The target was adaptor related protein complex 5 subunit sigma 1.

Target sequence: AMVHSFLIHTLCPVGALSCTESRVLYSRVFGADLTQTGPAGDREQESEARRLLQKEQLAVVARRQVRSVCALQREAAGRPGLHETGAVLGEEEAALQEADSGVLRLAEGDPFPREHTVVWLGVQALGFVLVCEAHENLLLAEGTLRSLARHCLEHLRLLGTGSEVLLKADRIEVLLHRLLPHGQLLFLNHRFKHSLDKELGACLAR

Starting nanobody, numbered sequentially along the chain: QVQLVESGGGLVQAGGSLRLSCAASGSTISNKAMGWYRQAPGKQRELVAAILSNGYTEYADSVKGRFTLSRDNAKNTVYLQMNSLKPEDTAVYYCNVYDDRAYWGQGTQVTVSS

Computed backbone of the complex, before any changes:
């Protein structure tokens, strides 16, 4: 099971000019990029073009996720409540429990050459996204995405405006390396989960 | 600690129907992905149906159109309605939820005879 990429991006805040506006704050693309042979100059230009294309593709994904969240919020017709609940314990858990979620199918050629399936969460001002190959196990994908988001919010305190995401990119990489190694979706059993939590607590507490 | 208890399996003739239930305790499942896997003797466990937190469902090709997965949040339970059963559907069916790690039920046997 292979994941193409993971992203964290901004969601359109209340009062924004356009609900399609979004900024990618963190991204990781998995898999091997070809950089093995050839003259360094030609490889460098091809690598830069590939990186720019990837950024454009991920920006498309982020904008589509924003559009999906905005559509759900409008259909709910619920008033965005006054944000008075900075309530108590479980603020991060409550935010995850109230998160919008969904699946997007990305057709071949738009924005990637092959079909992809996107699993996403909208947690207050942040979007969390896994871009998966079309035939991935979506149960595992969503579970992994929620685990990544939980750790980001609880251990890295990322809930907020998004500036912390930019400042803590290294720490997000540590989480990703543990929870989604080499882009592989894994069923974590009890023993591995316990060991992982202990290791992450120690690594991220610094 | 999440616990999952499957029920509803049994012996049925080909063409018949069964409804499997998976009751969860120890955690609310309304915002979590859940699903059913099955394992026939000598085969690897395979995903049969999944329901994501937002209600999106996905099915294995071999069961599309015959099986329907649903969730009752008030009862903290997911259901797998299995219609037009075939002998190939004979397996132990396991309920699964992923909540920071995989949790599995103990399984319920479904046997489809000719």
């Amino acid at each position: 099971a292979m994941v193409h990429s993971f992203l964290i991006h901004t969601l359109c805040p209340v009062g924004a000019l356009s609900c399609t506006e979004s900024r990618v704050l963190y991204s990781r693309v998995f898999g091997a990029d070809l950089t093995q042979t050839g003259p360094a100059g030609d490889r460098e230009q091809e690598s830069e073009a590939r990186r720019l294309l990837q950024k454009e593709q991920l920006a498309v994904v982020a904008r589509r996720q924003v559009r999906s969240v905005c559509a759900l919020q409008r259909e709910a017709a619920g008033r965005p409540g006054l944000h008075e609940t900075g309530a108590v314990l479980g603020e991060e858990e409550a935010a995850l429990q109230e998160a919008d979620s969904g699946v997007l199918r990305l057709a071949e050629g738009d924005p990637f050459p092959r079909e992809h399936t996107v699993v996403w969460l909208g947690v207050q001002a942040l979007g969390f996204v896994l871009v998966c190959e079309a035939h991935e196990n979506l149960l595992l994908a969503e579970g992994t995405l929620r685990s990544l988001a939980r750790h980001c919010l609880e251990h890295l305190r990322l809930l907020g405006t998004g500036s912390e995401v930019l400042l803590k990119a290294d720490r997000i990489e540590v989480l990703l390396h543990r929870l989604l190694p080499h882009g592989q979706l894994l069923f974590l059993n009890h023993r591995f989960k316990h060991s992982l939590d202990k290791e992450l607590g120690a690594c991220l507490a610094r | 600690q999440v616990q999952l208890v499957e029920s509803g399996g049994g012996l049925v003739q080909a063409g018949g129907s069964l409804r499997l239930s998976c009751a969860a305790s120890g955690s609310t499942i309304s915002n979590k992905a859940m699903g059913w896997y099955r394992q026939a003797p000598g085969k690897q466990r395979e995903l049969v149906a999944a329901i994501l937190s937002n209600g999106y469902t996905e099915y294995a090709d071999s069961v599309k159109g015959r099986f329907t997965l649903s969730r009752d949040n008030a009862k903290n339970t997911v259901y797998l309605q299995m219609n037009s059963l075939k002998p190939e559907d004979t397996a132990v069916y396991y309920c699964n939820v992923y909540d920071d790690r995989a949790y599995w039920g103990q399984g319920t046997q479904v046997t489809v005879s000719s």

Every structure and effect described here came from computation, and none was measured.

## Design 1

Changing the binder's Leu52 to Gln and Tyr98 to Arg was predicted to destabilize the complex greatly, leaving no reliable binding pose. In CDR2, Leu52 had rested against the target's Leu138 and Glu142, while Tyr98 in CDR3 had covered target Leu140 and Gly143. Polar replacements probably suited these largely nonpolar contacts poorly.

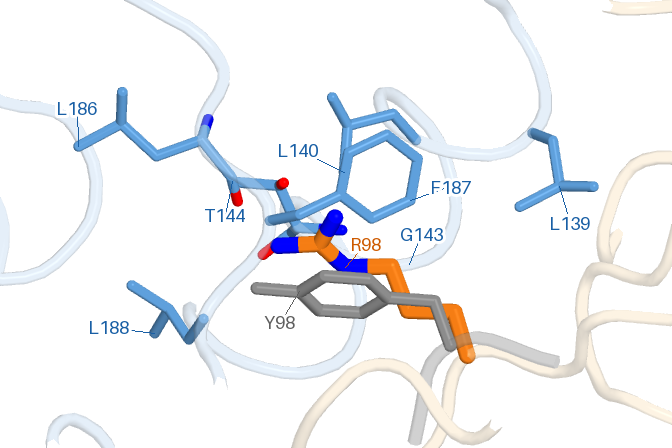
Tyr98 to Arg on the parent's pose near target Leu140 and Gly143, with the old side chain gray, the new one orange and target residues blue. Dashes in these pictures mark polar contacts in a single prediction; the description keeps to bonds found in a majority of the models.

## Design 2

With Gly35 to His and Tyr56 to Phe, the modelled interaction got much weaker, and the binder's placement became uncertain. Gly35 in CDR1 had grazed target Leu139, where histidine may have lacked room. Tyr56 in CDR2 had contacted target Val103 and Leu138 and hydrogen-bonded to Arg105, a bond phenylalanine cannot make. Either change could have been responsible.

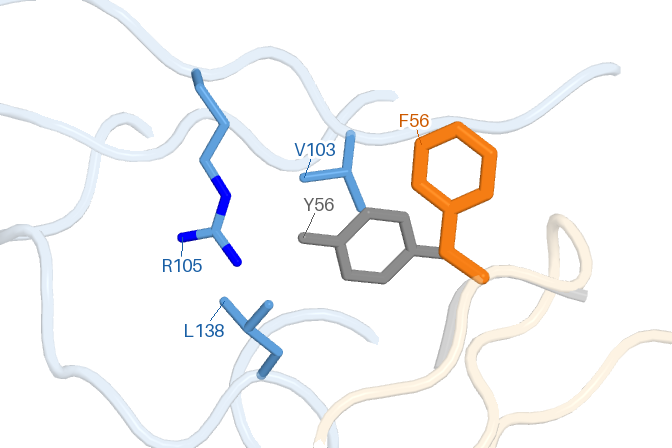
Tyr56 to Phe on the parent's pose, near target Val103, Arg105 and Leu138.

## Design 3

Leu52 to Met and Asn54 to Thr made the modelled interface deteriorate sharply, with no dependable pose. Methionine is hydrophobic but may have fitted target Leu138 and Glu142 less well. Asn54 in CDR2 had hydrogen-bonded to the backbone of target Ser101, which the shorter threonine perhaps could not reach.

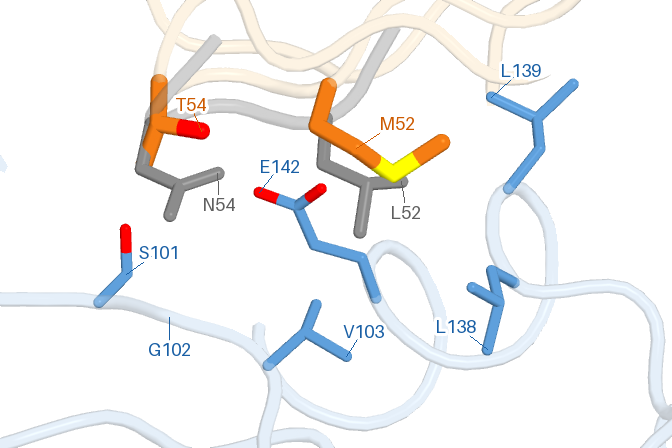
Leu52 to Met and Asn54 to Thr, near target Ser101, Leu138 and Glu142.

## Design 4

Ser53 to Asn and Tyr56 to Asp were predicted to destabilize the complex severely, and no trustworthy pose emerged. Ser53 in CDR2 had hydrogen-bonded to target Ser101, Glu142 and Arg146, a network that a larger side chain might disrupt. Aspartate at 56 also removed the ring that had covered target Val103 and Leu138.

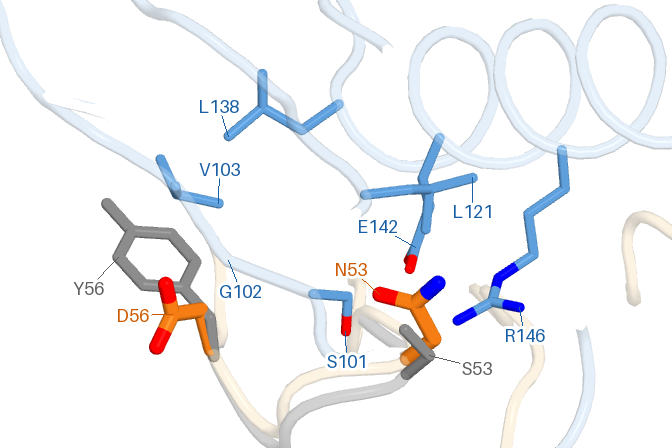
Ser53 to Asn and Tyr56 to Asp on the parent's pose, near target Ser101, Val103, Glu142 and Arg146.

## Design 5

The modelled interaction got far weaker with Ser53 to Arg and Tyr98 to Arg, leaving the pose unresolved. Arginine at 53 would bring bulk and positive charge to serine's site beside target Arg146. At 98, it again probably made a poor substitute for a ring against target Leu140.

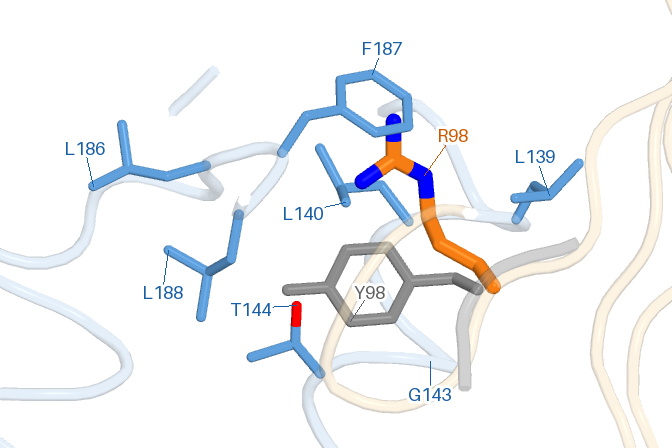
Tyr98 to Arg on the parent's pose, near target Leu140 and Gly143.

## Design 6

Asn96 to Gln and Arg101 to Glu, both in CDR3, improved the modelled interface. Gln96, like asparagine, only brushed target Leu139 and Phe187. Glu101 gave up arginine's contact with target Leu188, stayed against His190 and Lys193, and added a hydrogen bond to the His190 backbone. Removing a positive charge near that lysine may have helped. The binder's framework Tyr37 also gained contact with target Leu139. This design became the parent sequence.

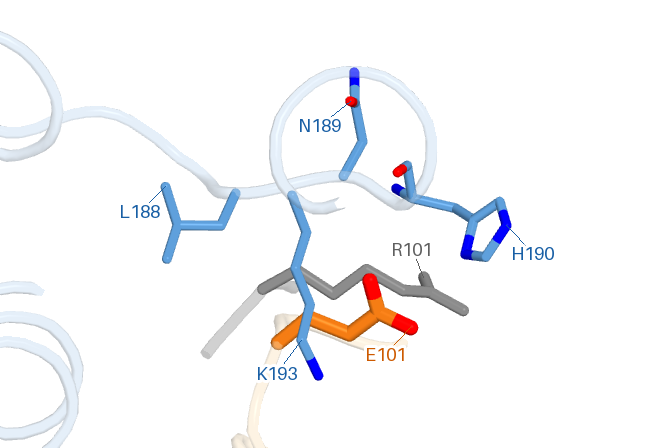
Arg101 to Glu, near target Leu188, His190 and Lys193.

## Design 7

Glu58 to Tyr and Glu101 to Arg were predicted to destabilize the complex markedly, with no convincing pose. Glu58 in CDR2 had formed a salt bridge with target Arg105, which tyrosine could not replace. Arg101 had been compatible with the starting pose, so the lost salt bridge seemed the likelier cause.

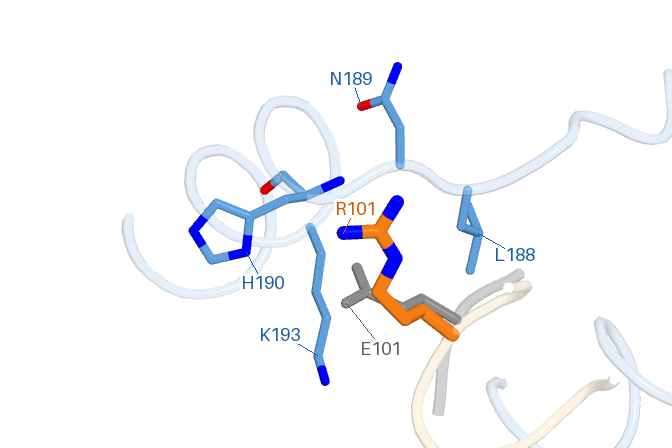
Glu101 to Arg on the parent's pose, near target His190 and Lys193.

## Design 8

After Leu52 to Ile and Glu58 to Asp, the modelled interaction got weaker. Ile52 kept leucine's contacts and added target Val103, while Asp58 retained the salt bridge to target Arg105. The binder's Ala33 gained contact with target Leu139 as Tyr37 lost it. These similar contacts did not explain the decline, and the parent sequence stayed.

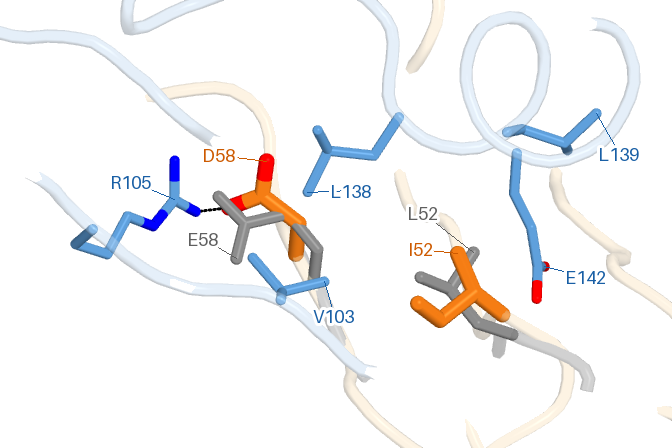
Leu52 to Ile and Glu58 to Asp, near target Val103, Arg105, Leu138 and Glu142.

## Design 9

The modelled interface deteriorated badly with Ala50 to Tyr and Leu52 to Phe, and the pose was uncertain. Ala50 in CDR2 had sat against target Leu139, and Leu52 against neighboring Leu138. Two aromatic rings may have overcrowded this stretch of target helix.

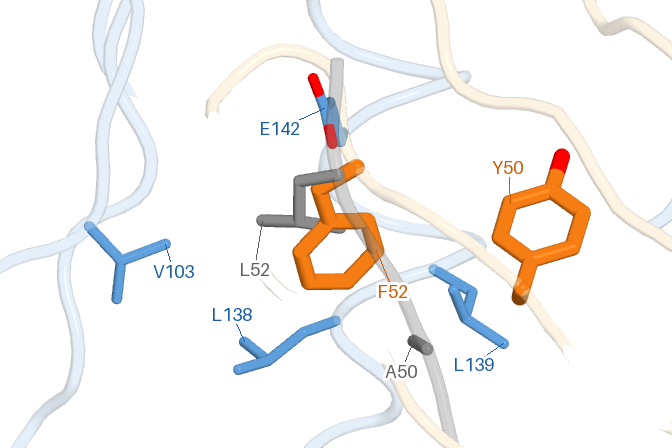
Ala50 to Tyr and Leu52 to Phe, near target Leu138, Leu139 and Glu142.

## Design 10

Tyr56 to Phe and Ala102 to Ile were predicted to stabilize the complex. Phe56 stayed against target Val103 but lost the hydrogen bond to Arg105. Ile102 in CDR3 kept its backbone hydrogen bond with target Leu188 and added hydrophobic contact with Phe187, a plausible source of the gain. Contact with target Leu139 passed from the binder's Tyr37 to Ala33. Both changes entered the parent sequence. Since phenylalanine was tolerated here, His35 became the stronger suspect in design 2.

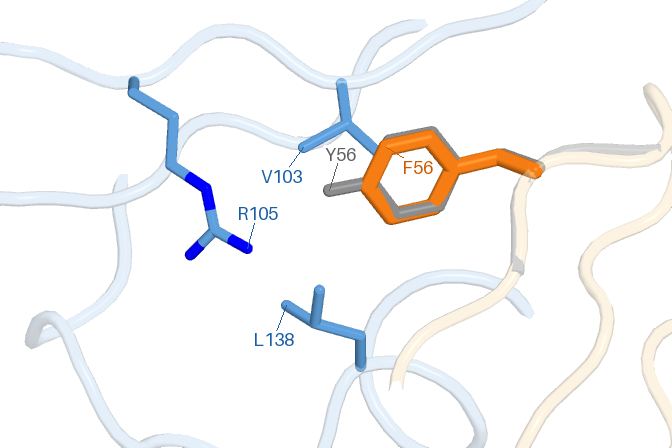
Tyr56 to Phe, near target Val103, Arg105 and Leu138.

## Design 11

Gly35 to Thr and Asp100 to Tyr left the modelled interaction much weaker, without a credible pose. Asp100 in CDR3 had formed salt bridges with target Arg150 and Lys193, and tyrosine removed the necessary charge. Threonine may also have crowded target Leu139.

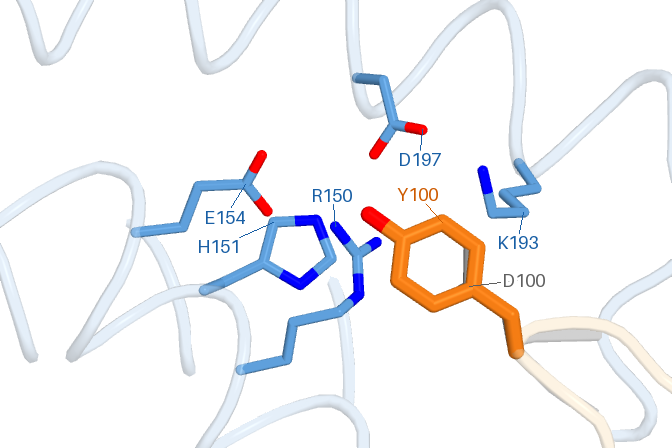
Asp100 to Tyr on the parent's pose, near target Arg150 and Lys193.

## Design 12

With Tyr98 to Phe and Glu101 to Val, the modelled interaction got stronger. Phe98 kept tyrosine's contacts with target Leu139, Leu140 and Gly143 and added Leu188. Val101 lost glutamate's hydrogen bonds to target His190, but remained against it and Lys193 while gaining Leu188 and Asn189. Better nonpolar packing around Leu188 probably outweighed the lost bonds. Both changes were carried forward.

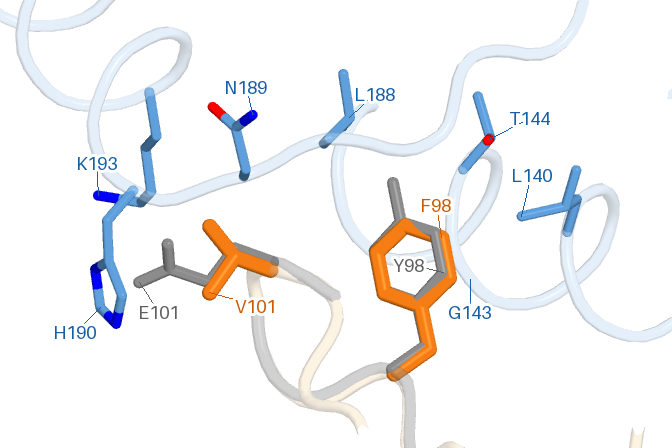
Tyr98 to Phe and Glu101 to Val, near target Leu140, Leu188, His190 and Lys193.

## Design 13

Ile102 to Leu and Tyr103 to Asn caused a large deterioration of the modelled interface, with no reliable pose. Leucine's different branching may have fitted target Phe187 less well. Tyr103 in CDR3 had both leaned on and hydrogen-bonded to target His190, contacts that the smaller asparagine probably could not maintain.

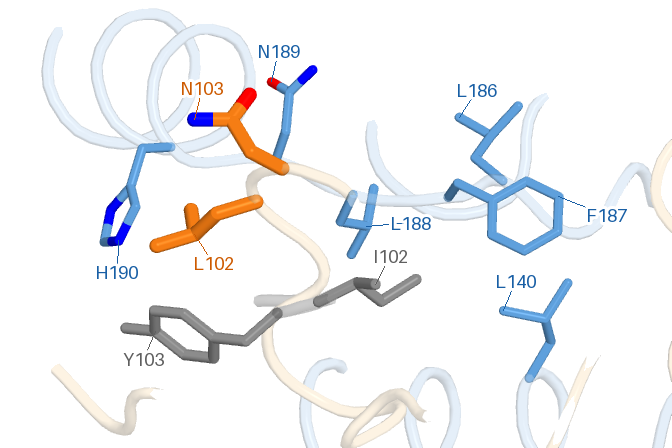
Ile102 to Leu and Tyr103 to Asn on the parent's pose, near target Phe187, Leu188 and His190.

## Design 14

A large destabilization of the complex was predicted for Leu52 to Glu and Phe98 to Tyr, and the binder's position was unclear. Tyr98 had been accommodated earlier, so suspicion fell mainly on Glu52. It would put a negative charge against target Glu142 and Leu138, where leucine had sat.

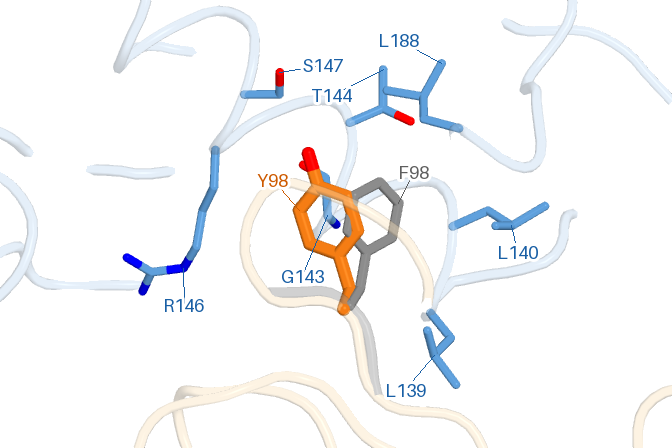
Phe98 to Tyr on the parent's pose, near target Leu140, Gly143 and Leu188.

## Design 15

Asn54 to Gly and Val101 to Lys made the modelled interaction far weaker. Gly54 hydrogen-bonded to target Ser101 through its own backbone but lost asparagine's packing. Lys101 gained a hydrogen bond to target His190, lost Leu188 and Asn189, and brought positive charge near Lys193. The binder's Ala33 and Asp100 also stopped packing against target Leu139 and Lys193, respectively. Reduced packing may explain the drop.

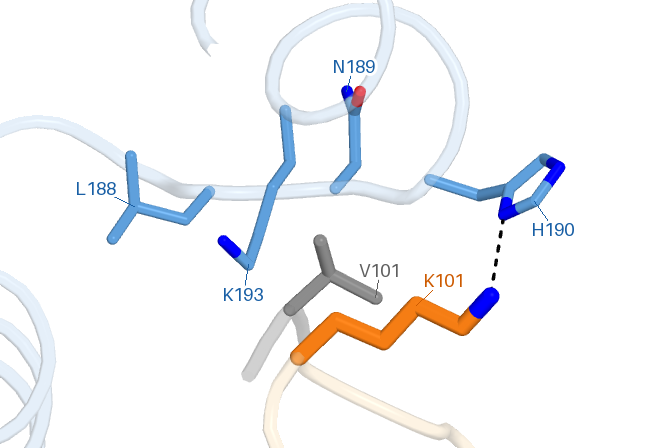
Val101 to Lys, near target Leu188, Asn189, His190 and Lys193.

## What the target wants

Design 12 was the best overall, with a confidently modelled interface and a predicted interaction far stronger than at the start. It carried Phe56, Gln96, Phe98, Val101 and Ile102.

Final sequence: QVQLVESGGGLVQAGGSLRLSCAASGSTISNKAMGWYRQAPGKQRELVAAILSNGFTEYADSVKGRFTLSRDNAKNTVYLQMNSLKPEDTAVYYCQVFDDVIYWGQGTQVTVSS

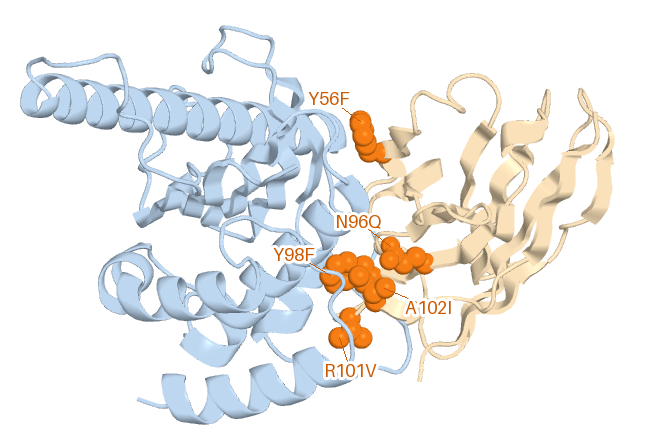
The final complex, with the target pale blue, the binder pale orange and side chains that differ from the start as orange spheres.

Because changes came in pairs, preferences at single positions remain inferences. The predictions favored nonpolar binder side chains around target Leu139, Leu140, Phe187 and Leu188: Phe98, Val101 and Ile102, supported by framework Tyr37 and Trp104. They also favored Leu52 against target Leu138 and an aromatic residue at 56 against target Val103.

The favored polar contacts were binder Ser53 with target Ser101, Glu142 and Arg146, binder Asn54 with target Ser101, and binder Tyr103 with target His190. Acidic residues suited binder positions 58, facing target Arg105, and 100, facing target Arg150 and Lys193.

The predictions argued against enlarging the binder's Gly35, Ala50 or Ser53, replacing Leu52, removing either acidic anchor, or placing positive charge at 98 or 101.